# Reshaping a nanobody against the phosphocarrier protein HPr

The target is HPr from Eubacteriales: MKQLAVRVQSETGLHARPASQFVTEASRYSSEIKVQKNEKLVNGKSIMGILGLCVNTGDEIIIIAEGEDEAQAIEGINLLFEGGL

The starting binder is a nanobody (VHH): QVQLQESGGGLVQAGSSLRLACAATGSIDSNFVLGWYRQAPGKQRGMVAIIITEDNTKYADSVKGRFTISRDNAKNTVYLQMNSLKPEDTATYYCHAIEDNPYGDGGGPKEYWGQGTQVTVSS

Predicted starting complex, target first:
Amino acid sequence: MKQLAVRVQSETGLHARPASQFVTEASRYSSEIKVQKNEKLVNGKSIMGILGLCVNTGDEIIIIAEGEDEAQAIEGINLLFEGGL
Amino acid sequence: QVQLQESGGGLVQAGSSLRLACAATGSIDSNFVLGWYRQAPGKQRGMVAIIITEDNTKYADSVKGRFTISRDNAKNTVYLQMNSLKPEDTATYYCHAIEDNPYGDGGGPKEYWGQGTQVTVSS
Repeated sequence: MKQLAVRVQSETGLHARPASQFVTEASRYSSEIKVQKNEKLVNGKSIMGILGLCVNTGDEIIIIAEGEDEAQAIEGINLLFEGGL
Repeated sequence: QVQLQESGGGLVQAGSSLRLACAATGSIDSNFVLGWYRQAPGKQRGMVAIIITEDNTKYADSVKGRFTISRDNAKNTVYLQMNSLKPEDTATYYCHAIEDNPYGDGGGPKEYWGQGTQVTVSS
């Protein structure tokens, strides 16, 4: 299991296109991907889950990857947030 | 394929109410998350309200308690009831639908946008 904490910088948070971009990236990996905001934990491969977190600009979230490619998943997702997500 | 058409915008005075409607061509089913976004000149488009399921709605803090999103699946329509309007609510309001389509292009969920309807709130 690997974890990544990020602070969301996208001006629309994780809604619309940024949410679609995240789910697309998470879905590339065989690992289980979970996203946590505060006490709520959702499936990172689910657009309904991600939108239900209601992640806004400046919110801190935790990405949790567990599986065969968990390291690659965390690295790929980290690059997405470093790119301005 | 889904096409979205907004209606119900206009020029109103502060404190007034408006009801926006967004009619969709095609069937809107449980795989769609529907929402309203708005964009004022010089700003990015921001979330106003989304309806994930009939019992699961989310709102921007700035509209909470004043705006209500709802959907009527029989009419393929999503609504935004806007009460106690303020000048800062002035924007173009866009209907948005996003479908989880894992069989599409492998590029993730598909999004659909309406053309927008102008809401102007004068003091």

The site combines helical HPr residues, including Arg17, Ser20 and a hydrophobic patch of Ile47, Met48 and Leu51, with nearby loops. The nanobody meets it with its framework and its three binding loops, CDR1 to CDR3.

All structures and binding outcomes here are computed predictions, untested by experiment. Numbering is sequential along each chain and follows no antibody scheme. Target residues are labelled HPr; all others are the binder's.

## Step 1: isoleucine 52 to leucine, aspartate 100 to glutamate, lysine 110 to glutamate

Ile52 in CDR2 rests on HPr Met48 and Leu51. In CDR3, Asp100 touches HPr Ile47, and Lys110 has no lasting partner. The variant is predicted to bind more tightly than the start and becomes the running best.

Leu52 keeps the same partners, and Glu110 stays free. Glu100 adds packing on HPr Met48 and hydrogen bonds to its backbone and to HPr Ser46. Its longer reach plausibly helps, though no replacement is tested alone.

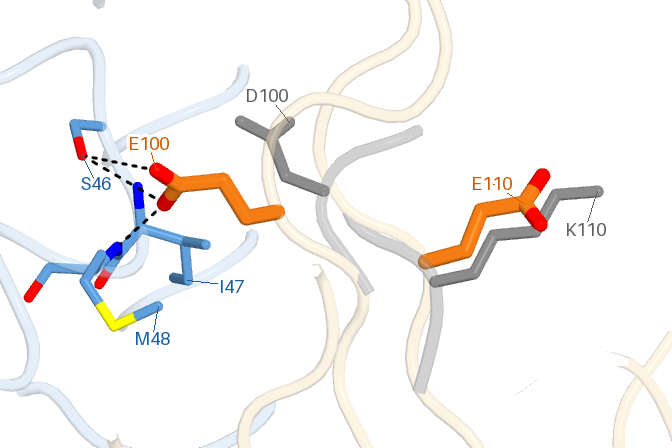
Aspartate 100 to glutamate and lysine 110 to glutamate, with old side chains gray, new ones orange, and HPr Ser46, Ile47 and Met48 blue. The close-ups each come from a single predicted structure, whose polar contacts are dashed; only those that persist from model to model count as bonds in the text.

## Step 2: serine 30 to glycine, leucine 52 to phenylalanine

Ser30 in CDR1 grazes HPr Met48, while Leu52 lies against HPr Met48 and Leu51. Per the model, binding moves downward from the running best.

Phe52 also reaches HPr Gly52, but Lys58 loses that contact, and Pro109 its backbone hydrogen bond to HPr Ser20. The ring may crowd the interface, or glycine may loosen CDR1.

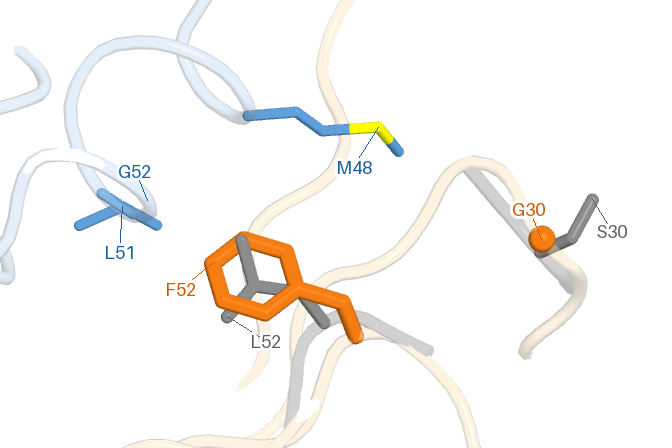
Leucine 52 to phenylalanine and serine 30 to glycine, with HPr Met48, Leu51 and Gly52.

## Step 3: glycine 106 to histidine, glutamate 111 to proline

In CDR3, Gly106 makes no stable contact, while Glu111 touches HPr Arg17 and hydrogen-bonds to its backbone. These replacements improve predicted affinity and are carried forward.

His106 remains free, and Pro111 sits against HPr Ala16 and Arg17. The binder shifts: framework Tyr37 hydrogen-bonds to HPr His15, and Ile50 and Asn56 reach HPr Met48, while some packing elsewhere is lost. Proline may stiffen the loop usefully, but histidine could also contribute.

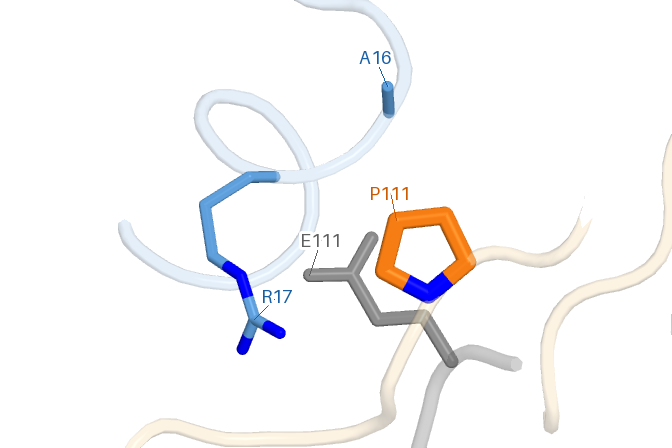
Glutamate 111 to proline, with HPr Ala16 and Arg17.

## Step 4: leucine 52 to isoleucine, asparagine 56 to arginine

In CDR2, Leu52 now only brushes HPr Met48, which Asn56 lies against. For this binder, the pair hinders predicted binding.

Both new residues contact HPr Met48, so the contacts do not explain the loss.

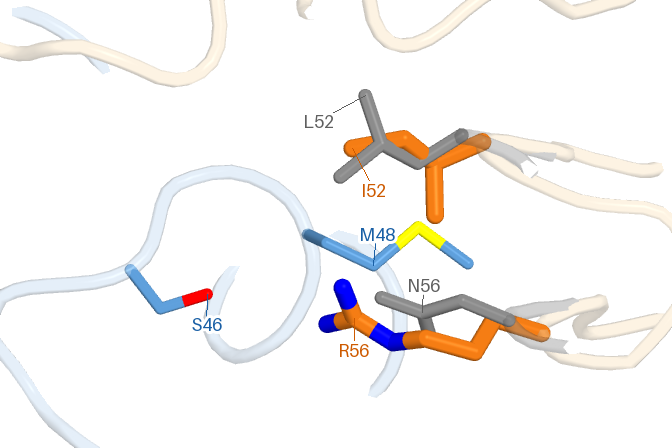
Asparagine 56 to arginine and leucine 52 to isoleucine, with HPr Ser46 and Met48.

## Step 5: asparagine 56 to aspartate, lysine 58 to arginine

Both old residues touch HPr Met48, and Lys58 also meets HPr Gly52. In simulations, the variant is predicted to bind far less favorably than the running best.

Asp56 and Ile50 lose HPr Met48. Arg58 hydrogen-bonds to the HPr Gly52 backbone but lies near the similarly positive HPr Lys40. Repulsion and a less covered methionine probably outweigh packing gained elsewhere.

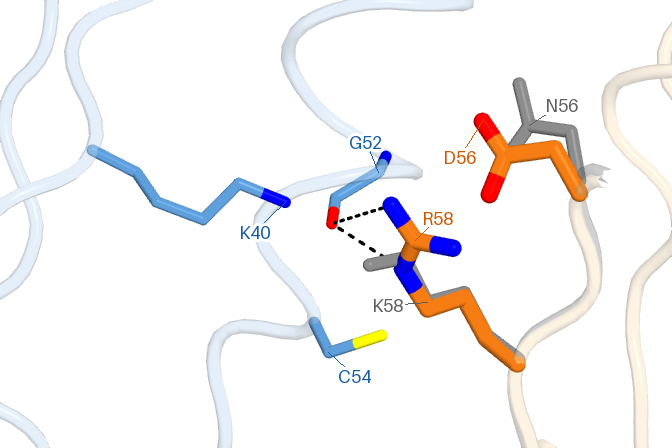
Lysine 58 to arginine and asparagine 56 to aspartate, with HPr Lys40, Gly52 and Cys54 and the old binder overlaid on the new pose.

## Step 6: threonine 57 to leucine, isoleucine 98 to leucine, glutamate 100 to arginine

Thr57 grazes HPr Met48, and Ile98 rests on HPr Ile47. Glu100 hydrogen-bonds to HPr Ser46 and the backbone of HPr Ile47 and Met48. This variant is expected to bind far less tightly than the running best.

No reliable placement emerges. One suspect is arginine, which cannot replace glutamate as a hydrogen-bond acceptor.

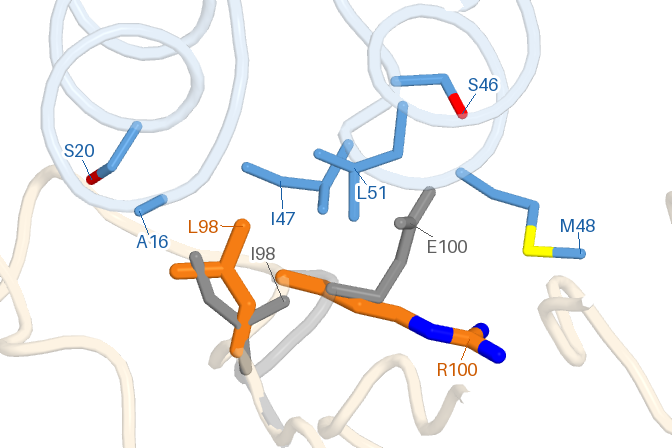
Glutamate 100 to arginine and isoleucine 98 to leucine, overlaid on the earlier pose, with HPr Ser46, Ile47 and Met48.

## Step 7: glutamate 100 to aspartate, glycine 108 to tyrosine

Glu100 holds HPr Ser46 through Met48, while Gly108 skims HPr Arg17, Ser20 and Thr24. The modelled complex is much less tight than the running best.

Asp100 keeps its hydrogen bonds except that to HPr Met48, and Tyr108 lies on HPr Ser20 and Thr24. The binder shifts, separating Tyr37 from HPr His15. Either the shorter acid or the added ring could be responsible.

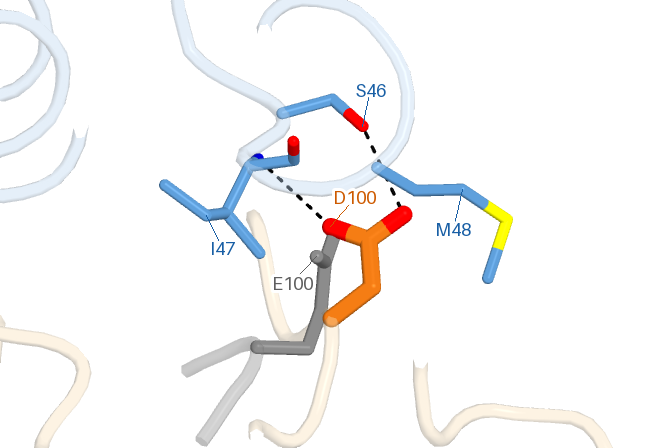
Glutamate 100 to aspartate, with HPr Ser46, Ile47 and Met48.

## Step 8: isoleucine 51 to phenylalanine, glycine 107 to glutamine

Ile51 lightly touches HPr Met48, as Gly107 does HPr Ser20 and Thr24. Per the model, binding drops far below the running best.

The variant's position is uncertain, so contacts offer no explanation. Added bulk might distort either loop.

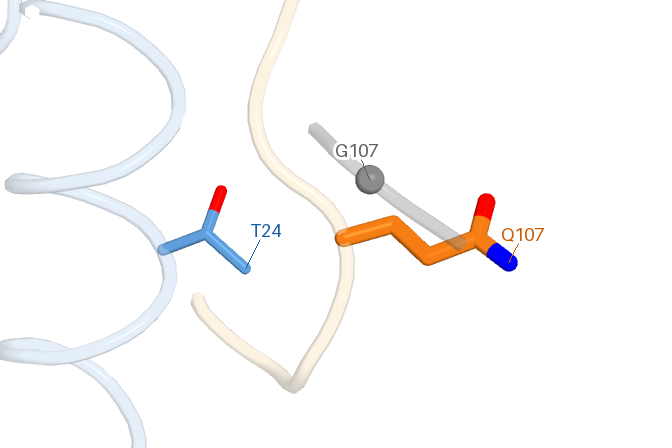
Glycine 107 to glutamine, overlaid on the earlier pose, with HPr Thr24.

## Step 9: isoleucine 50 to tryptophan, lysine 58 to threonine, isoleucine 98 to valine

Ile50 covers HPr Met48 and Leu51, Lys58 meets HPr Met48 and Gly52, and Ile98 touches HPr Ile47. Together, the replacements severely compromise predicted affinity.

The model settles on no convincing complex. Resizing several side chains around the hydrophobic patch may spoil their fit.

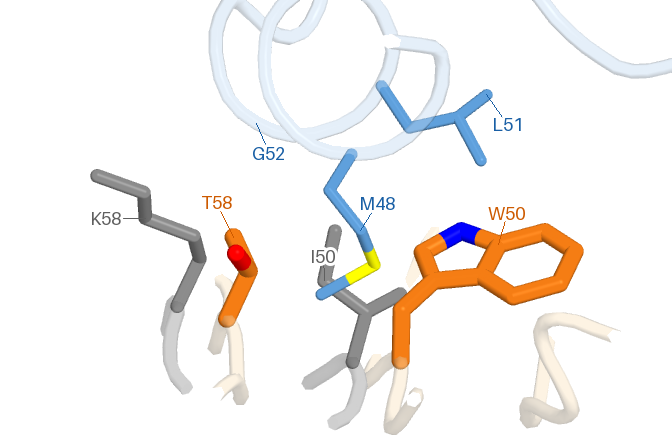
Isoleucine 50 to tryptophan and lysine 58 to threonine, with HPr Met48, Leu51 and Gly52.

## Step 10: glutamate 100 to aspartate, glutamate 110 to lysine, proline 111 to glutamate

Glu100 grips HPr Ser46 through Met48, Glu110 brushes HPr Arg17, and Pro111 lies on HPr Ala16 and Arg17. Restoring the starting residues greatly hinders predicted binding.

Asp100 again misses the HPr Met48 backbone, Lys110 is disengaged, and Glu111 lacks the HPr Ala16 contact. The binder shifts and sheds the contacts gained in step 3, which probably adds to the loss.

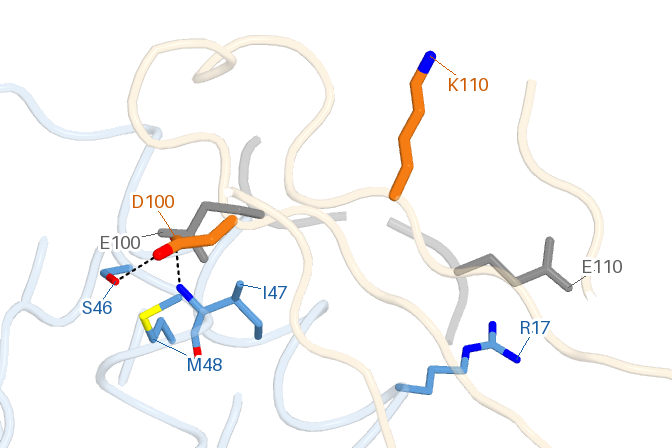
Glutamate 100 to aspartate and glutamate 110 to lysine, with HPr Arg17, Ser46, Ile47 and Met48.

## Step 11: asparagine 56 to tryptophan, proline 109 to serine

Asn56 touches HPr Met48, and the Pro109 backbone hydrogen-bonds to HPr Ser20. The variant's computed binding is far less favorable than that of the running best.

It has no dependable pose to interpret. Tryptophan may be too large, or serine may loosen CDR3.

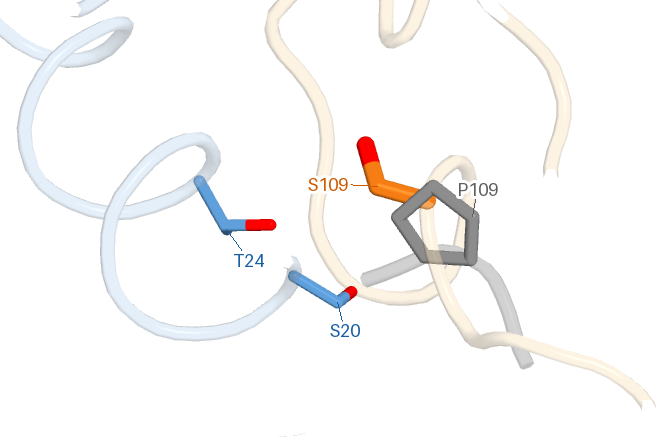
Proline 109 to serine, with HPr Ser20 and Thr24.

## Step 12: glutamate 100 to histidine, glycine 108 to asparagine

Glu100 bonds to HPr Ser46 through Met48, while Gly108 skims the helix around HPr Ser20. This variant is expected to bind much less tightly than the running best.

Asn108 meets HPr Gln21. His100 still touches HPr Ile47 but makes none of glutamate's hydrogen bonds, a likely cost.

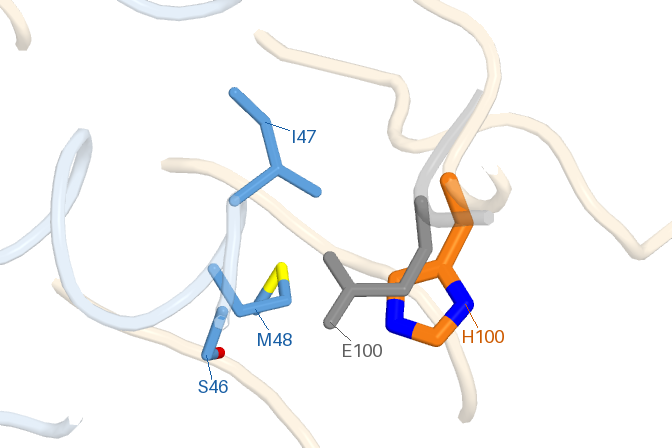
Glutamate 100 to histidine, with HPr Ser46, Ile47 and Met48.

## Step 13: glutamate 100 to methionine, glycine 108 to serine

Glu100 and Gly108 begin with those same contacts. The predicted complex is far weaker than the running best.

Ser108 touches HPr Ser20 and Gln21, and Glu110 gains a salt bridge to HPr Arg17. Met100 retains only packing on HPr Ile47, which Ile98 loses. Methionine has roughly glutamate's reach, suggesting that length without a carboxylate is insufficient.

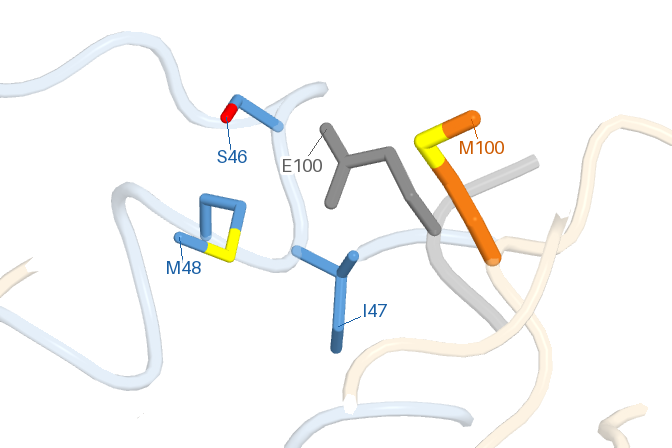
Glutamate 100 to methionine, with HPr Ser46, Ile47 and Met48.

## Step 14: isoleucine 51 to valine, proline 102 to glycine

Ile51 grazes HPr Met48, and Pro102 in CDR3 rests on HPr Val23. Per the model, binding moves sharply downward from the running best.

Neither new residue holds a contact. The binder shifts, taking Ile50 and Asn56 off HPr Met48. Glycine plausibly costs both packing and loop rigidity, though valine may share the blame.

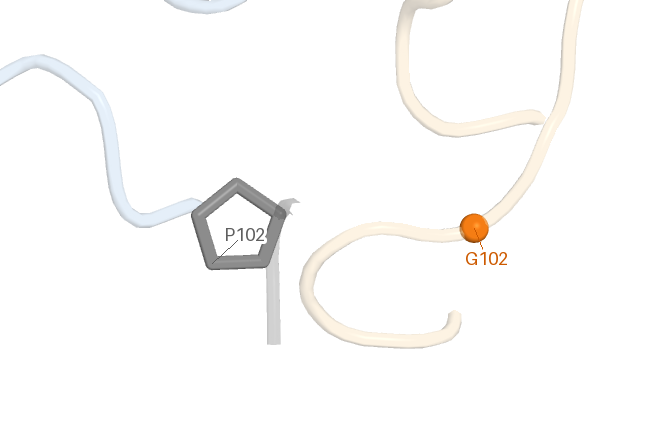
Proline 102 to glycine, with the old binder overlaid on the new pose.

## Step 15: asparagine 56 to leucine, glutamate 100 to aspartate

Asn56 lies against HPr Met48, and Glu100 bonds to HPr Ser46 through Met48. These replacements leave predicted affinity greatly compromised.

Leu56 preserves the packing, but Asp100 only touches HPr Ile47. New hydrogen bonds elsewhere apparently cannot offset those lost here.

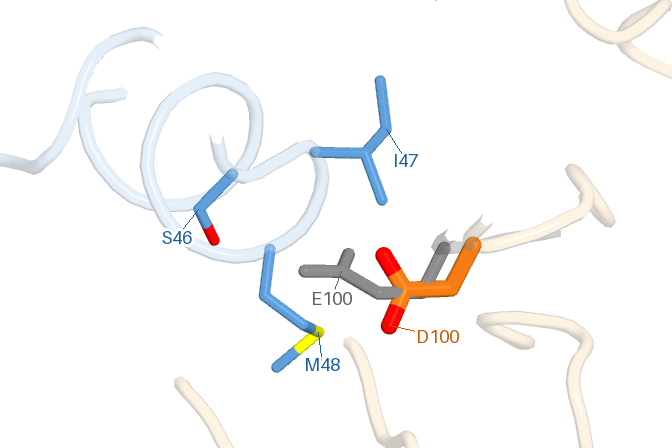
Glutamate 100 to aspartate, with HPr Ser46, Ile47 and Met48.

## Step 16: isoleucine 98 to leucine, proline 102 to asparagine, proline 111 to arginine

Ile98 touches HPr Ile47, Pro102 meets HPr Val23, and Pro111 covers HPr Ala16 and Arg17. The combination strongly hinders predicted binding.

The binder cannot be placed with confidence. Removing both prolines may slacken CDR3, and Arg111 could repel HPr Arg17.

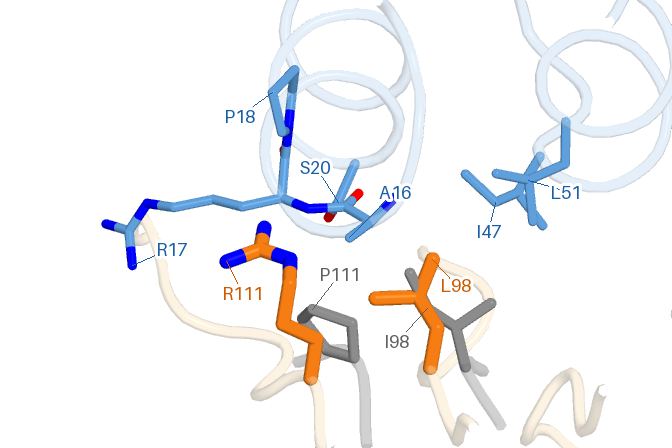
Proline 111 to arginine and isoleucine 98 to leucine, with HPr Ala16, Arg17 and Ile47.

## Step 17: glycine 107 to lysine, proline 109 to valine

Gly107 brushes HPr Ser20 and Thr24, and the Pro109 backbone bonds to HPr Ser20. In simulations, the variant is predicted to bind more favorably than the running best and takes its place.

Val109 keeps that bond, and Lys107 only grazes HPr Arg17 and Gln21. Their neighbors change more: the Gly108 backbone hydrogen-bonds to HPr Arg17, and Glu110 to that arginine's backbone, although Pro111 leaves it. Pro102 also reaches HPr Ile47. The benefit probably comes indirectly, through loop shape.

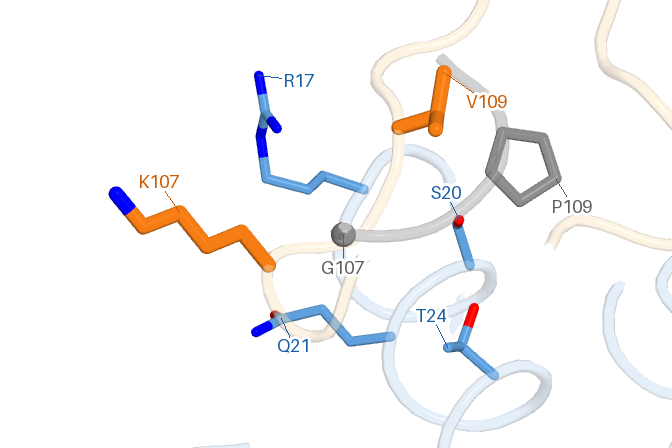
Proline 109 to valine and glycine 107 to lysine, with HPr Arg17, Ser20, Gln21 and Thr24.

## Step 18: asparagine 56 to glutamine, glycine 108 to tyrosine

Asn56 touches HPr Met48, and the Gly108 backbone now bonds to HPr Arg17. This variant is expected to bind far less tightly than the running best.

Tyr108 hydrogen-bonds to HPr Arg17 and packs along its helix, but Gln56 scarcely reaches HPr Met48. Glu100 and Pro102 lose some packing, and Glu110 its bond to the HPr Arg17 backbone. The ring may gain contacts at its neighbors' expense.

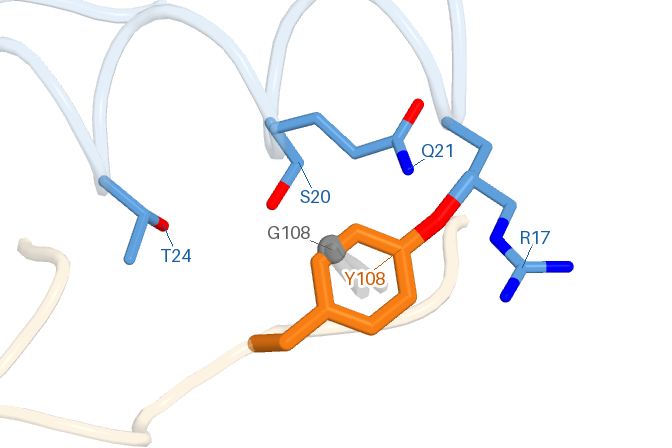
Glycine 108 to tyrosine, with HPr Arg17, Ser20, Gln21 and Thr24.

## Step 19: histidine 106 to proline, glycine 108 to asparagine

His106 skims HPr Gln21, while Gly108 bonds to HPr Arg17. The modelled complex is much less tight than the running best.

Neither new residue engages HPr steadily. Pro111 regains HPr Arg17, but Glu110 loses its bond to that residue's backbone. Both replacements restrict backbone freedom and may disfavor the loop's bound shape.

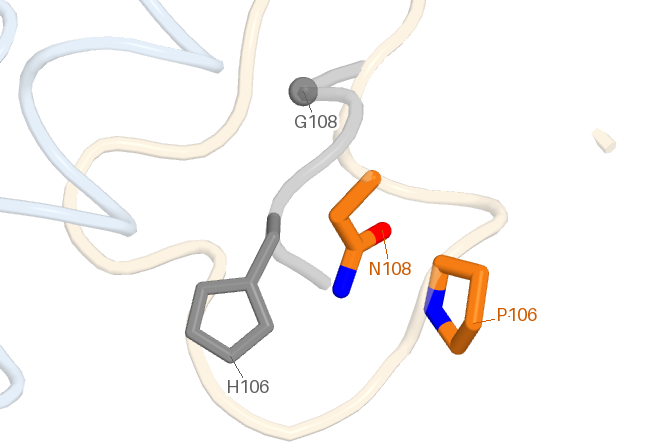
Histidine 106 to proline and glycine 108 to asparagine, with the old binder overlaid on the new pose.

## The resulting design

The overall best comes from step 17: QVQLQESGGGLVQAGSSLRLACAATGSIDSNFVLGWYRQAPGKQRGMVAIILTEDNTKYADSVKGRFTISRDNAKNTVYLQMNSLKPEDTATYYCHAIEENPYGDHKGVEPYWGQGTQVTVSS

It carries Leu52, Glu100, His106, Lys107, Val109, Glu110 and Pro111. It is predicted to bind far better than the start, with a confidently modelled interface.

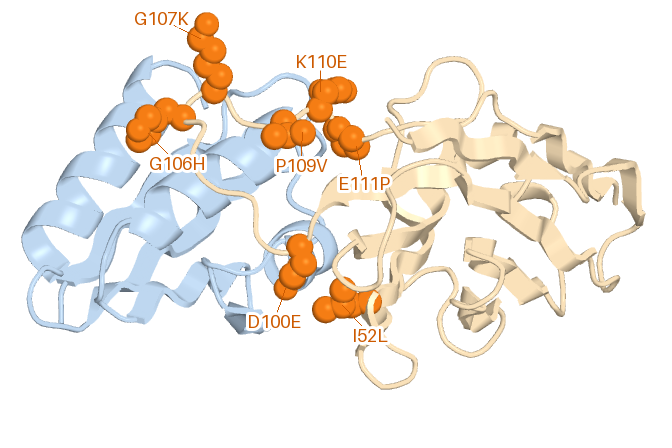
The final complex, with HPr pale blue, the binder pale orange and side chains that differ from the start as orange spheres.

## What HPr wants from a binder

The predictions favor glutamate at position 100, whose carboxylate reaches HPr Ser46 and the backbone of HPr Ile47 and Met48. Backbone amides at the start of a helix are natural partners for an acid. Every variant that replaces it, even with aspartate, fares far worse, although each carries other replacements too.

They also favor medium-sized hydrophobic residues, Val33, Ile50, Leu52 and Ile98, over HPr Ile47, Met48 and Leu51, with Asn56 alongside. In CDR3, Pro102 and Pro111 supply compact packing, Gly108 and Val109 offer backbone hydrogen bonds, and acidic Glu110 pairs with HPr Arg17. From the framework, Tyr37 hydrogen-bonds to HPr His15, and Asp61 forms a salt bridge with HPr Lys40.

With the same caution about combined replacements, the predictions argue against new aromatic bulk in CDR2, arginine near HPr Lys40, a side chain at position 108, and removing Pro102 or Pro111.